# Shaping a minibinder interface on a putative anti-sigma factor

## The starting design

The target was a putative anti-sigma regulatory factor, a serine/threonine protein kinase from Solibacteraceae, and the sequence may represent one domain of it. The binder was a helical miniprotein of 93 residues. All structures here were computed rather than measured, so every effect on binding should be read as a prediction.

Target sequence: MNGEGVVWHNQAIPYKADFSLNGNLSELERLSAEISRFCRENSLDEEAEFQLNLVLEELFVNTMRHGGCEGAQNSTRVRLRSEADGVEVVFADRGVPFDPTSVPAANVAAPLEERRAGGLGIHLVREIMRDLQYRRAGEWNQISMKRPHGPREL

Starting binder sequence: MSEEKKKEILKEKEKIADEIMKLFKKNIDDAIKYVDEQIEKAEKEIESASGEEKENLILFLRELKFIKKFLQINSDEDFLELLANDILAKPPQ

The two are predicted to dock like this:
């Protein structure tokens, strides 16, 4: 991979969002605002904005409920980039190691309350996003994924 | 937050989920109205809540707002079914 590590410095263009969140629920308002701004600046439609909010909120809430990030400063970093084939997303957190790609498919026979216990469910993330890759880099969990453009965006 | 209050919140979530599933199958506009009523109720409860109780209500309010937005964006039946399988899901049959 020649130079892809350098790409984000001069090829943060076009259309990169890159922000950090603290480990508290009030940061959800900031997350939503950053996503809204990103979608507006990249001409993404209402469905794309909804799906990005759904995915990123689920991942963020999990850092507090299960990851040990509650109260931590700058415990989450989110990067977004719109490309020709979709939106690339990198979500990183300083929580305990947790690989969302290893979570079993949702047990649809389970009571509704069990399916909602972890927010909207990590399996929704896996149904919306493609190319999910997890790695632990130092103290960071890093999840990279892509939201393909919808049929109407083609 | 008291154990009694936590149990009340869980029961209320279960009732709301059941009603949304019923209304979703019949008339999506009625589902949206019902969710709006629950949002208003949660917002009022948050005004007088504190500590852990308030945090639980804030998360519940956000779940309601996601459900409302989902119902409002419903121009794609395949996407609706995908989200319903994750949030409201029982499999077909």
């Amino acid at each position: 991979m020649n130079g892809e590590g350098v790409v984000w410095h001069n090829q943060a263009i076009p259309y990169k969002a890159d922000f950090s969140l603290n480990g508290n629920l009030s940061e959800l308002e900031r997350l939503s605002a950053e996503i809204s701004r990103f979608c507006r600046e990249n001409s993404l439609d209402e469905e794309a904005e909804f799906q990005l909010n759904l995915v990123l909120e689920e991942l963020f809430v999990n850092t507090m409920r299960h990851g040990g990030c509650e109260g931590a400063q700058n415990s989450t970093r989110v990067r977004l980039r719109s490309e020709a084939d979709g939106v690339e997303v990198v979500f990183a957190d300083r929580g305990v190691p947790f690989d969302p790609t290893s979570v079993p498919a949702a047990n649809v026979a389970a009571p509704l309350e069990e399916r909602r216990a972890g927010g909207l469910g990590i399996h929704l993330v896996r149904e919306i996003m493609r190319d999910l890759q997890y790695r632990r880099a130092g103290e960071w969990n890093q999840i990279s994924m892509k939201r393909p453009h919808g049929p109407r965006e083609l | 937050m008291s154990e009694e209050k936590k149990k009340e919140i869980l029961k209320e979530k279960e009732k709301i989920a059941d009603e949304i599933m019923k209304l979703f199958k019949k008339n999506i506009d009625d589902a949206i109205k019902y969710v709006d009523e629950q949002i208003e109720k949660a917002e009022k409860e948050i005004e007088s809540a504190s500590g852990e109780e308030k945090e639980n209500l804030i998360l519940f309010l956000r779940e309601l707002k996601f459900i409302k937005k989902f119902l409002q964006i419903n121009s794609d039946e395949d996407f609706l079914e995908l989200l319903a399988n994750d949030i409201l899901a029982k499999p077909p049959q």

The binder rested mainly on its third helix. At one end, its Glu55 and Leu59 lay against target Leu25, with Glu55 also near the like charge of target Glu70. Binder Arg62 reached target Leu28, Ser32 and Glu57. Farther along, binder Phe66, Lys69, Phe70 and Ile73 gathered around target Phe50, and Lys69 formed a salt bridge with target Glu46. From the fourth helix, Leu83 and Asp86 touched target Leu124 and Leu120, respectively.

Each variant was made from, and compared with, the best binder so far, called the working design.

## Glu55Asp and Ala89Leu

With Glu55Asp and Ala89Leu, predicted affinity for the target increased. Asp55, in the third helix, still touched target Leu25 and remained near target Glu70. Position 89, in the fourth helix, made no steady contact as either alanine or leucine.

The pose shifted, however. Binder Phe79 gained target Ile128, Gln93 reached target Arg65, and Leu83 moved from target Leu124 to Leu54. This reseating may explain the gain, but neither mutation could be credited alone. Both entered the working design.

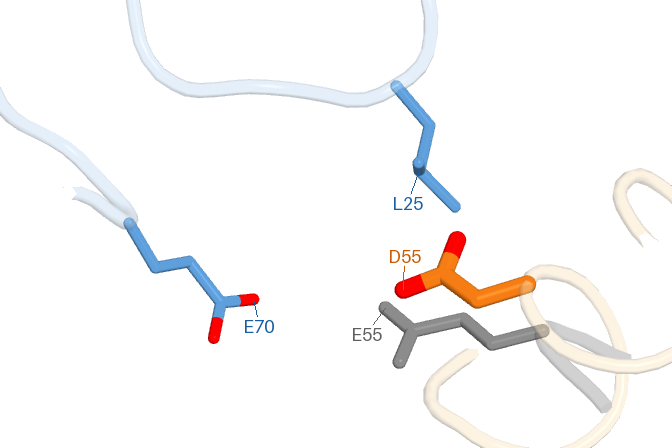
Glu55Asp beside target Leu25 and Glu70, with the old side chain in gray, the new one in orange and target residues in blue. Dashes in these pictures mark polar contacts in a single prediction; the text follows the consensus of the predictions, so the two can differ.

## Arg62Asn

The Arg62Asn variant was predicted to bind far less strongly than the working design. Arginine had packed against target Leu28 and Glu57, donated a hydrogen bond to Ser32 and formed a salt bridge with Glu57. With asparagine, no reliable pose emerged. A short, neutral amide probably lacked both the reach and the charge for this site, and Arg62 was retained.

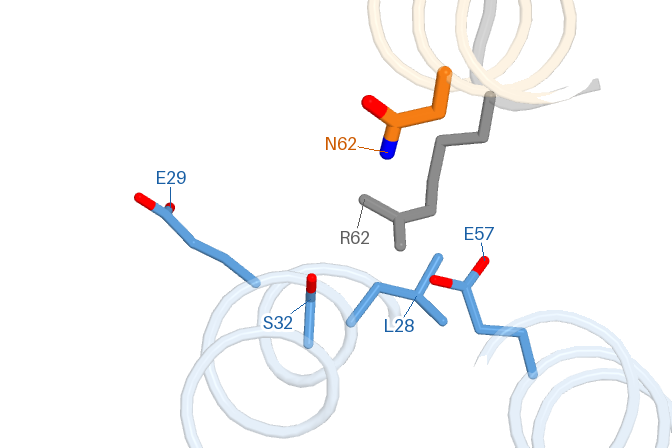
Arg62Asn with target Leu28, Glu29, Ser32 and Glu57.

## Glu14Ile

The predicted outcome of Glu14Ile was a gain in binding. Glutamate at this first-helix position had made no lasting contact, whereas isoleucine lay against target Leu112 and Glu113. A nonpolar side chain plausibly suited the leucine and avoided placing one acid beside another. Ile14 was carried forward.

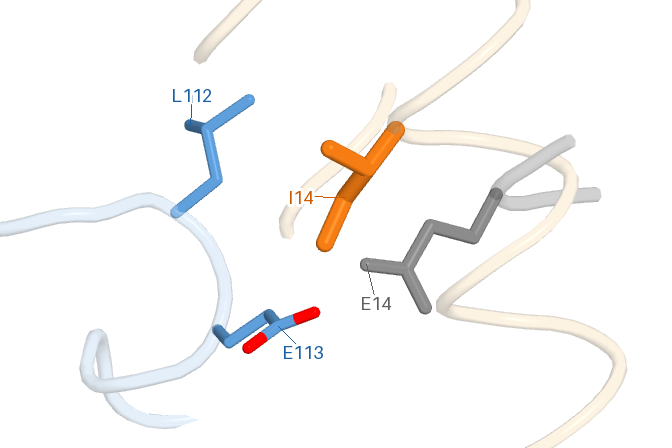
Glu14Ile with target Leu112 and Glu113.

## Phe66Ile and Leu83Tyr

After Phe66Ile and Leu83Tyr, computed binding was far worse than that of the working design. Binder Phe66 had rested on target Phe50, Asn53, Leu54 and Glu57, and Leu83 on target Leu54 and Leu124. The variant could not be placed with confidence. Removing a broad ring may have left a gap, and adding a larger one may have crowded the leucines, but the pair did not separate these effects. Both were discarded.

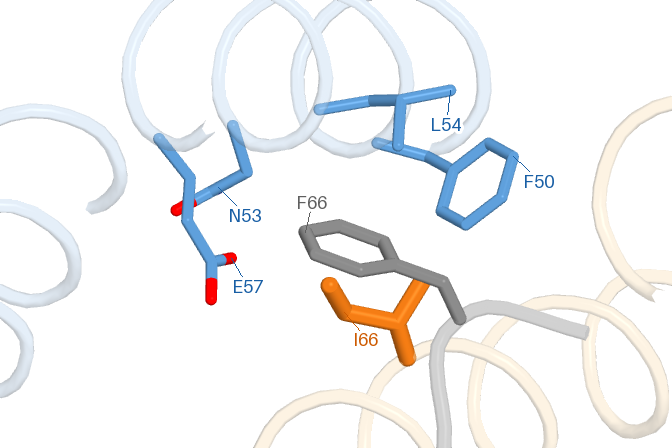
Phe66Ile with target Phe50, Asn53, Leu54 and Glu57.

## Lys69Tyr

The binder was next altered by Lys69Tyr, and its modelled grip loosened. Lysine had lain against target Phe50 and Glu46, forming a salt bridge with the latter. Tyrosine touched target Phe50, Leu54, Leu124 and Ile128, but in a different pose. The new hydrophobic contacts apparently did not repay the loss of the charge pair and the original seating. Lys69 stayed.

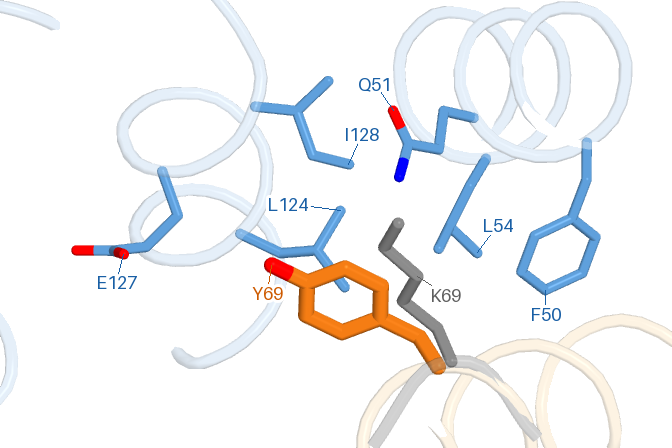
Lys69Tyr with target Phe50, Gln51, Leu54, Leu124, Glu127 and Ile128, the old binder laid onto the new pose.

## Phe70Leu

Computed against the working design, Phe70Leu was strongly negative for binding. Leucine still touched target Phe50, as phenylalanine had, but contacts fell away elsewhere: binder Arg62 no longer packed against target Glu57, Ile73 lost target Glu46, and Leu83 lost target Leu54. An aromatic ring here may have helped seat the whole third helix. The mutation was dropped.

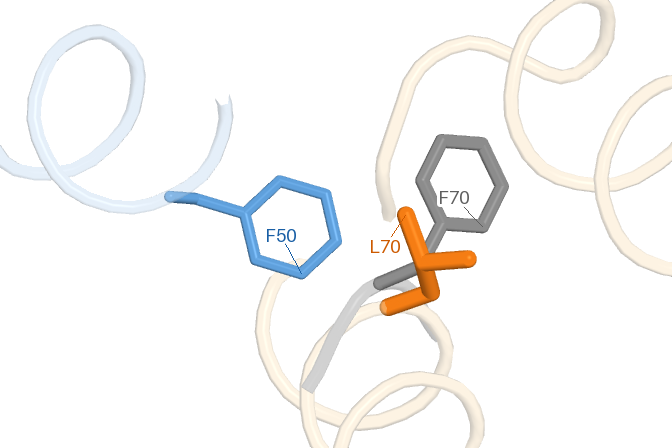
Phe70Leu with target Phe50.

## Arg62Leu

With Arg62Leu, predicted affinity fell sharply, and no dependable pose was found. Leucine might have matched target Leu28, but it could supply neither arginine's hydrogen bond to target Ser32 nor its salt bridge to Glu57. Since polar asparagine had fared similarly, the site seemed to need length and positive charge. Arg62 was again kept.

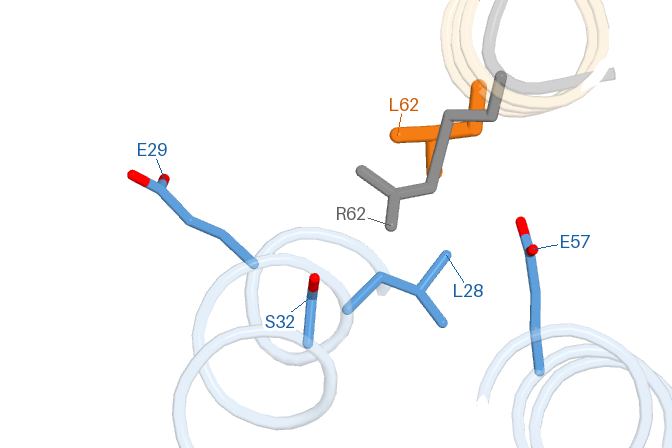
Arg62Leu with target Leu28, Glu29, Ser32 and Glu57.

## Asp86Ala

The Asp86Ala variant was expected to bind about as strongly as the working design. Aspartate, in the fourth helix, had touched target Gly121 and Leu124. Alanine touched target Leu120 and Leu124, while neighboring binder Ile87 gained target Leu54. The carboxylate therefore seemed to contribute little overall. With no clear gain, Asp86 remained.

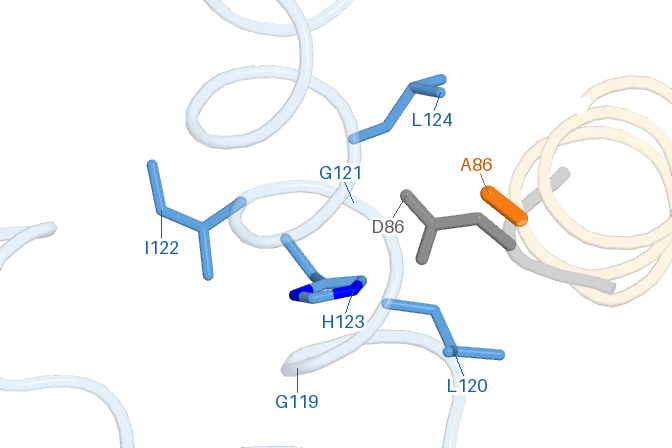
Asp86Ala beside target residues Gly119 through Leu124.

## Leu59Met and Leu89Gln

The computed outcome of Leu59Met with Leu89Gln was a large loss of binding. Binder Leu59 had sat against target Leu25 and Val61, and in the working design Leu89 now lay along target Arg115. The variant had no convincing pose. One mutation exchanged a branched side chain for a flexible one, and the other made a nonpolar contact polar, so either could have weakened packing. Neither was kept.

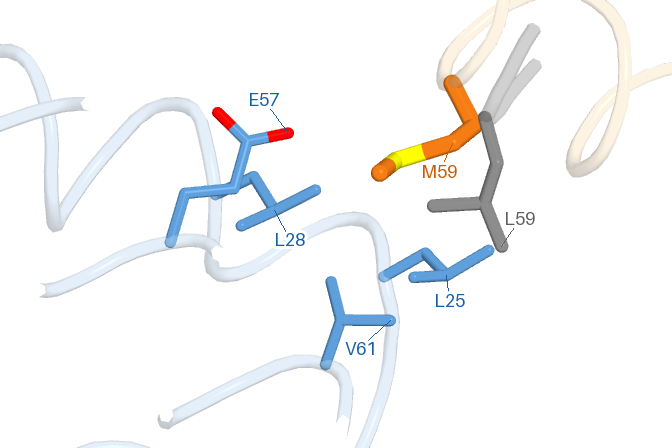
Leu59Met with target Leu25, Leu28, Glu57 and Val61.

## Phe66Leu

Predicted binding after Phe66Leu was much worse than that of the working design, and the placement of the binder became uncertain. Leucine preserved hydrophobicity but probably could not cover the surface formed by target Phe50, Asn53, Leu54 and Glu57 as the flat ring had. Losing this ring was thus enough for a large setback, which may also account for the earlier variant containing Phe66Ile. Phe66 stayed.

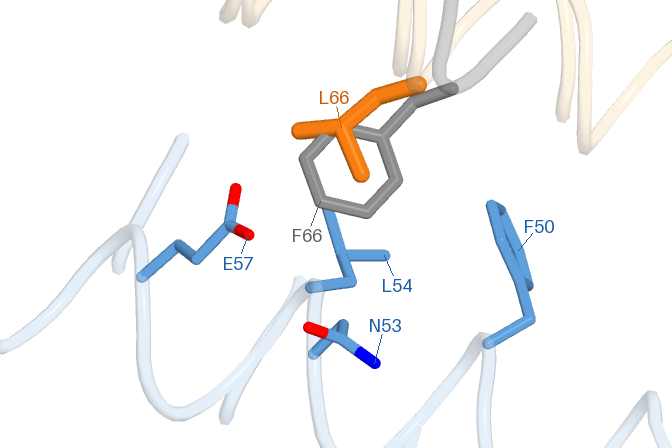
Phe66Leu with target Phe50, Asn53, Leu54 and Glu57.

## Leu59Met

When the binder was altered by Leu59Met alone, its predicted hold weakened. Methionine kept leucine's contacts with target Leu25 and Val61, but binder Arg62, one helical turn away, lost its hydrogen bond to target Ser32. The branched leucine may have held this part of the helix in better register. The loss was smaller than with the earlier pair, suggesting that Leu89Gln had added to the damage there. Leu59 was retained.

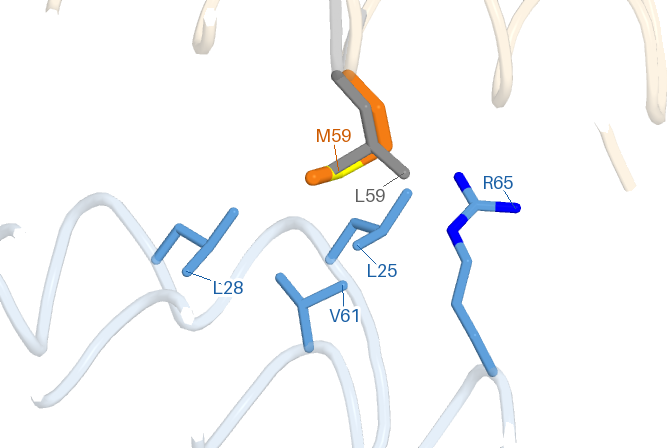
Leu59Met with target Leu25, Leu28, Val61 and Arg65.

## Phe70Tyr

Relative to the working design, Phe70Tyr was computed to be positive for binding. Tyrosine lay against target Phe50 just as phenylalanine had, and no new hydrogen bond appeared, so the contacts did not explain the gain. The result was nevertheless consistent with the preference for an aromatic ring suggested by Phe70Leu. Tyr70 joined the working design.

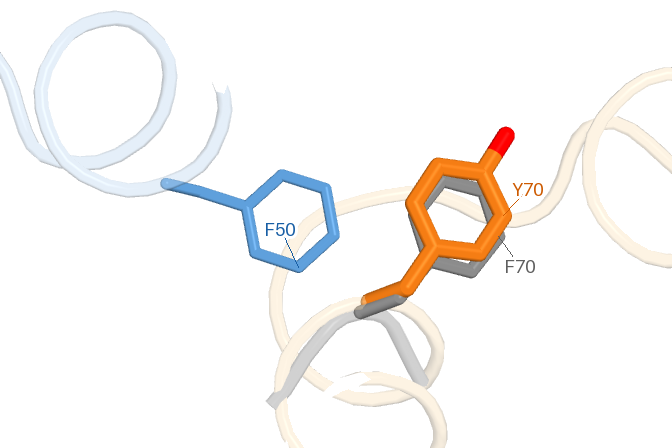
Phe70Tyr with target Phe50.

## Asp18Glu and Asn74Ser

With Asp18Glu and Asn74Ser, predicted affinity stayed about level. Binder Asp18, in the first helix, had only grazed target Leu112, and Asn74, in a loop, had only brushed target Glu47. Neither replacement made a steady contact. Elsewhere, binder Leu89 gained target Leu112 while Ile73 lost target Glu47. Both mutated positions seemed peripheral, and the working design was unchanged.

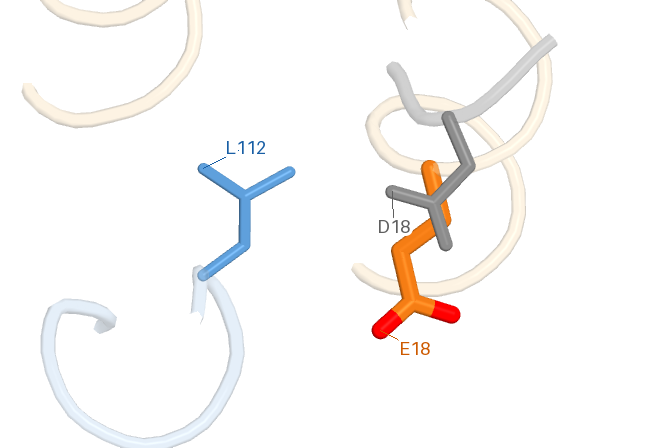
Asp18Glu with target Leu112.

## Asp86Ala in the Tyr70 background

Assessed again, now alongside Tyr70, Asp86Ala gave a variant predicted to bind as strongly as the working design. Here aspartate had touched target Leu124 and sat near the like charge of target Glu58. Alanine removed that charge and touched target Leu120 and Leu124, but binder Ile14 lost target Leu112. Any relief of repulsion may have been small or offset, and the mutation was not adopted.

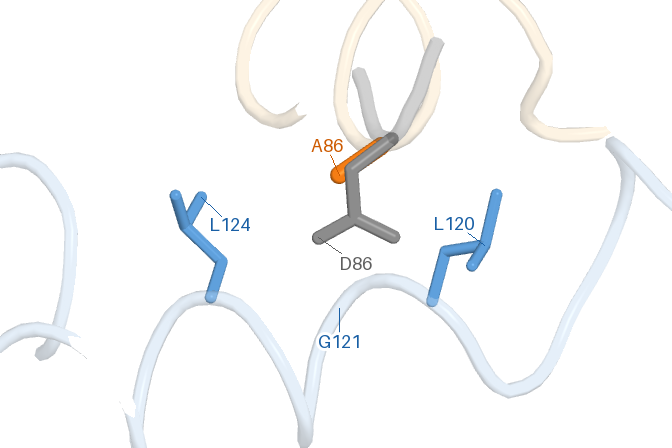
Asp86Ala with target Leu120, Gly121 and Leu124.

## Lys90Arg

The modelled outcome of Lys90Arg was a gain in binding. Lysine, in the loop after the fourth helix, had formed a salt bridge with target Glu58 and lain against target Arg65. Arginine kept the bridge and gave up the Arg65 contact, while binder Asn56 gained a hydrogen bond to Arg65 and Gln93 settled against it. The broad guanidinium group may have paired better with the carboxylate and left Arg65 free for other partners. Arg90 was carried forward.

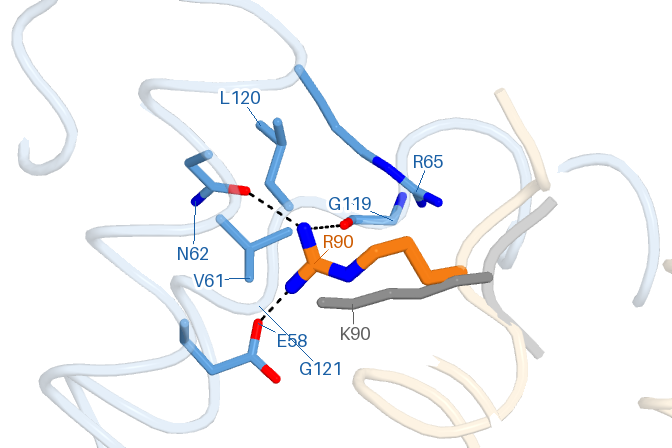
Lys90Arg with target Glu58, Val61, Asn62, Arg65, Gly119, Leu120 and Gly121.

## Asn85Met and Asp86Ala

After Asn85Met and Asp86Ala, expected binding was on par with that of the working design. Binder Asn85 had scarcely reached target Arg116, whereas methionine spread across target Leu112, Arg115 and Leu120. Alanine kept aspartate's contact with target Leu124 but exchanged Gly121 and His123 for Leu120, and binder Ile87 lost target Leu124. Added packing on this flank may simply have balanced what was lost. Neither mutation was kept.

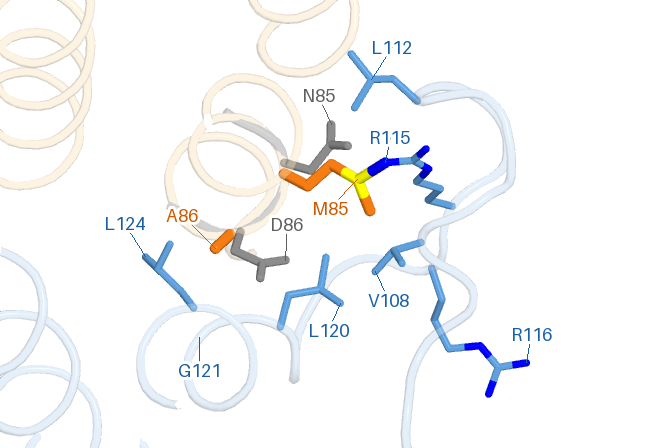
Asn85Met and Asp86Ala with target Val108, Leu112, Arg115, Arg116, Leu120, Gly121 and Leu124.

## Ile73Tyr

The binder was altered by Ile73Tyr, which loosened its predicted grip. Isoleucine, at the end of the third helix, had fitted against target Glu46 and Phe50. Tyrosine made only glancing contact with Glu46 and lost Phe50. The larger ring probably could not occupy the same niche, and Ile73 remained.

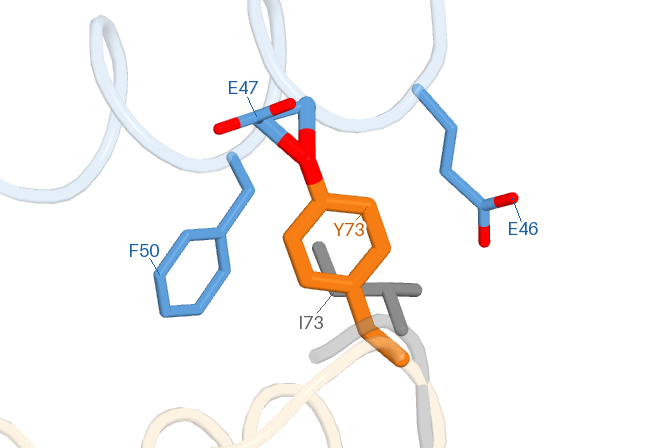
Ile73Tyr with target Glu46, Glu47 and Phe50.

## The resulting design

The best design carried Glu14Ile, Glu55Asp, Phe70Tyr, Ala89Leu and Lys90Arg. It was predicted to bind far better than the starting design, with a confidently modelled interface.

Final binder sequence: MSEEKKKEILKEKIKIADEIMKLFKKNIDDAIKYVDEQIEKAEKEIESASGEEKDNLILFLRELKFIKKYLQINSDEDFLELLANDILLRPPQ

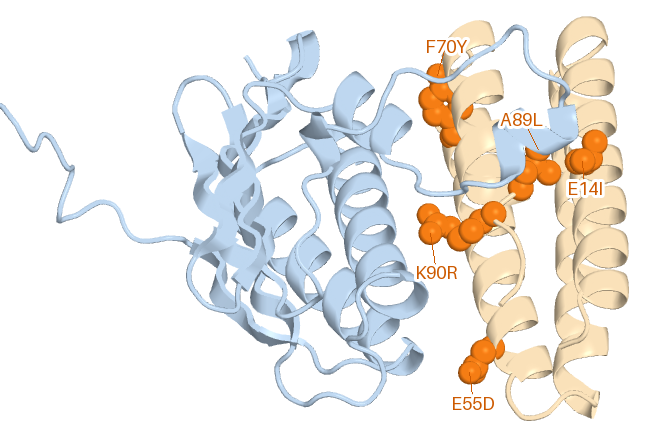
The final complex, with the target in pale blue, the binder in pale orange and side chains that differ from the start as orange spheres.

## What the target wants from a binder

The predictions favored a third helix anchored by a long, positive arginine at binder position 62, facing target Ser32 and Glu57, and by aromatic rings at 66 and 70 against target Phe50. Phenylalanine suited position 66, and tyrosine did best at 70. Around these, the models preferred branched side chains, with Leu59 against target Leu25 and Val61 and Ile73 beside target Phe50. Positive charges suited the flanking acids: binder Lys69 for target Glu46, and Arg90 for target Glu58.

In the final model, binder Phe79, Leu82, Leu83 and Ile87 covered the hydrophobic surface around target Leu54 and Leu124, although none was tested alone. Isoleucine was favored over glutamate at binder position 14, even though its contact did not persist. Positions 18, 74, 85 and 86 appeared tolerant of the mutations tried.

The predictions argued against replacing Arg62 with a shorter, neutral residue, trading either central ring for an aliphatic side chain, or placing methionine at 59 or tyrosine at 69 or 73. Extra hydrophobic contact did not reliably improve modelled binding, so the safer course was to preserve the central anchors and the pose they supported.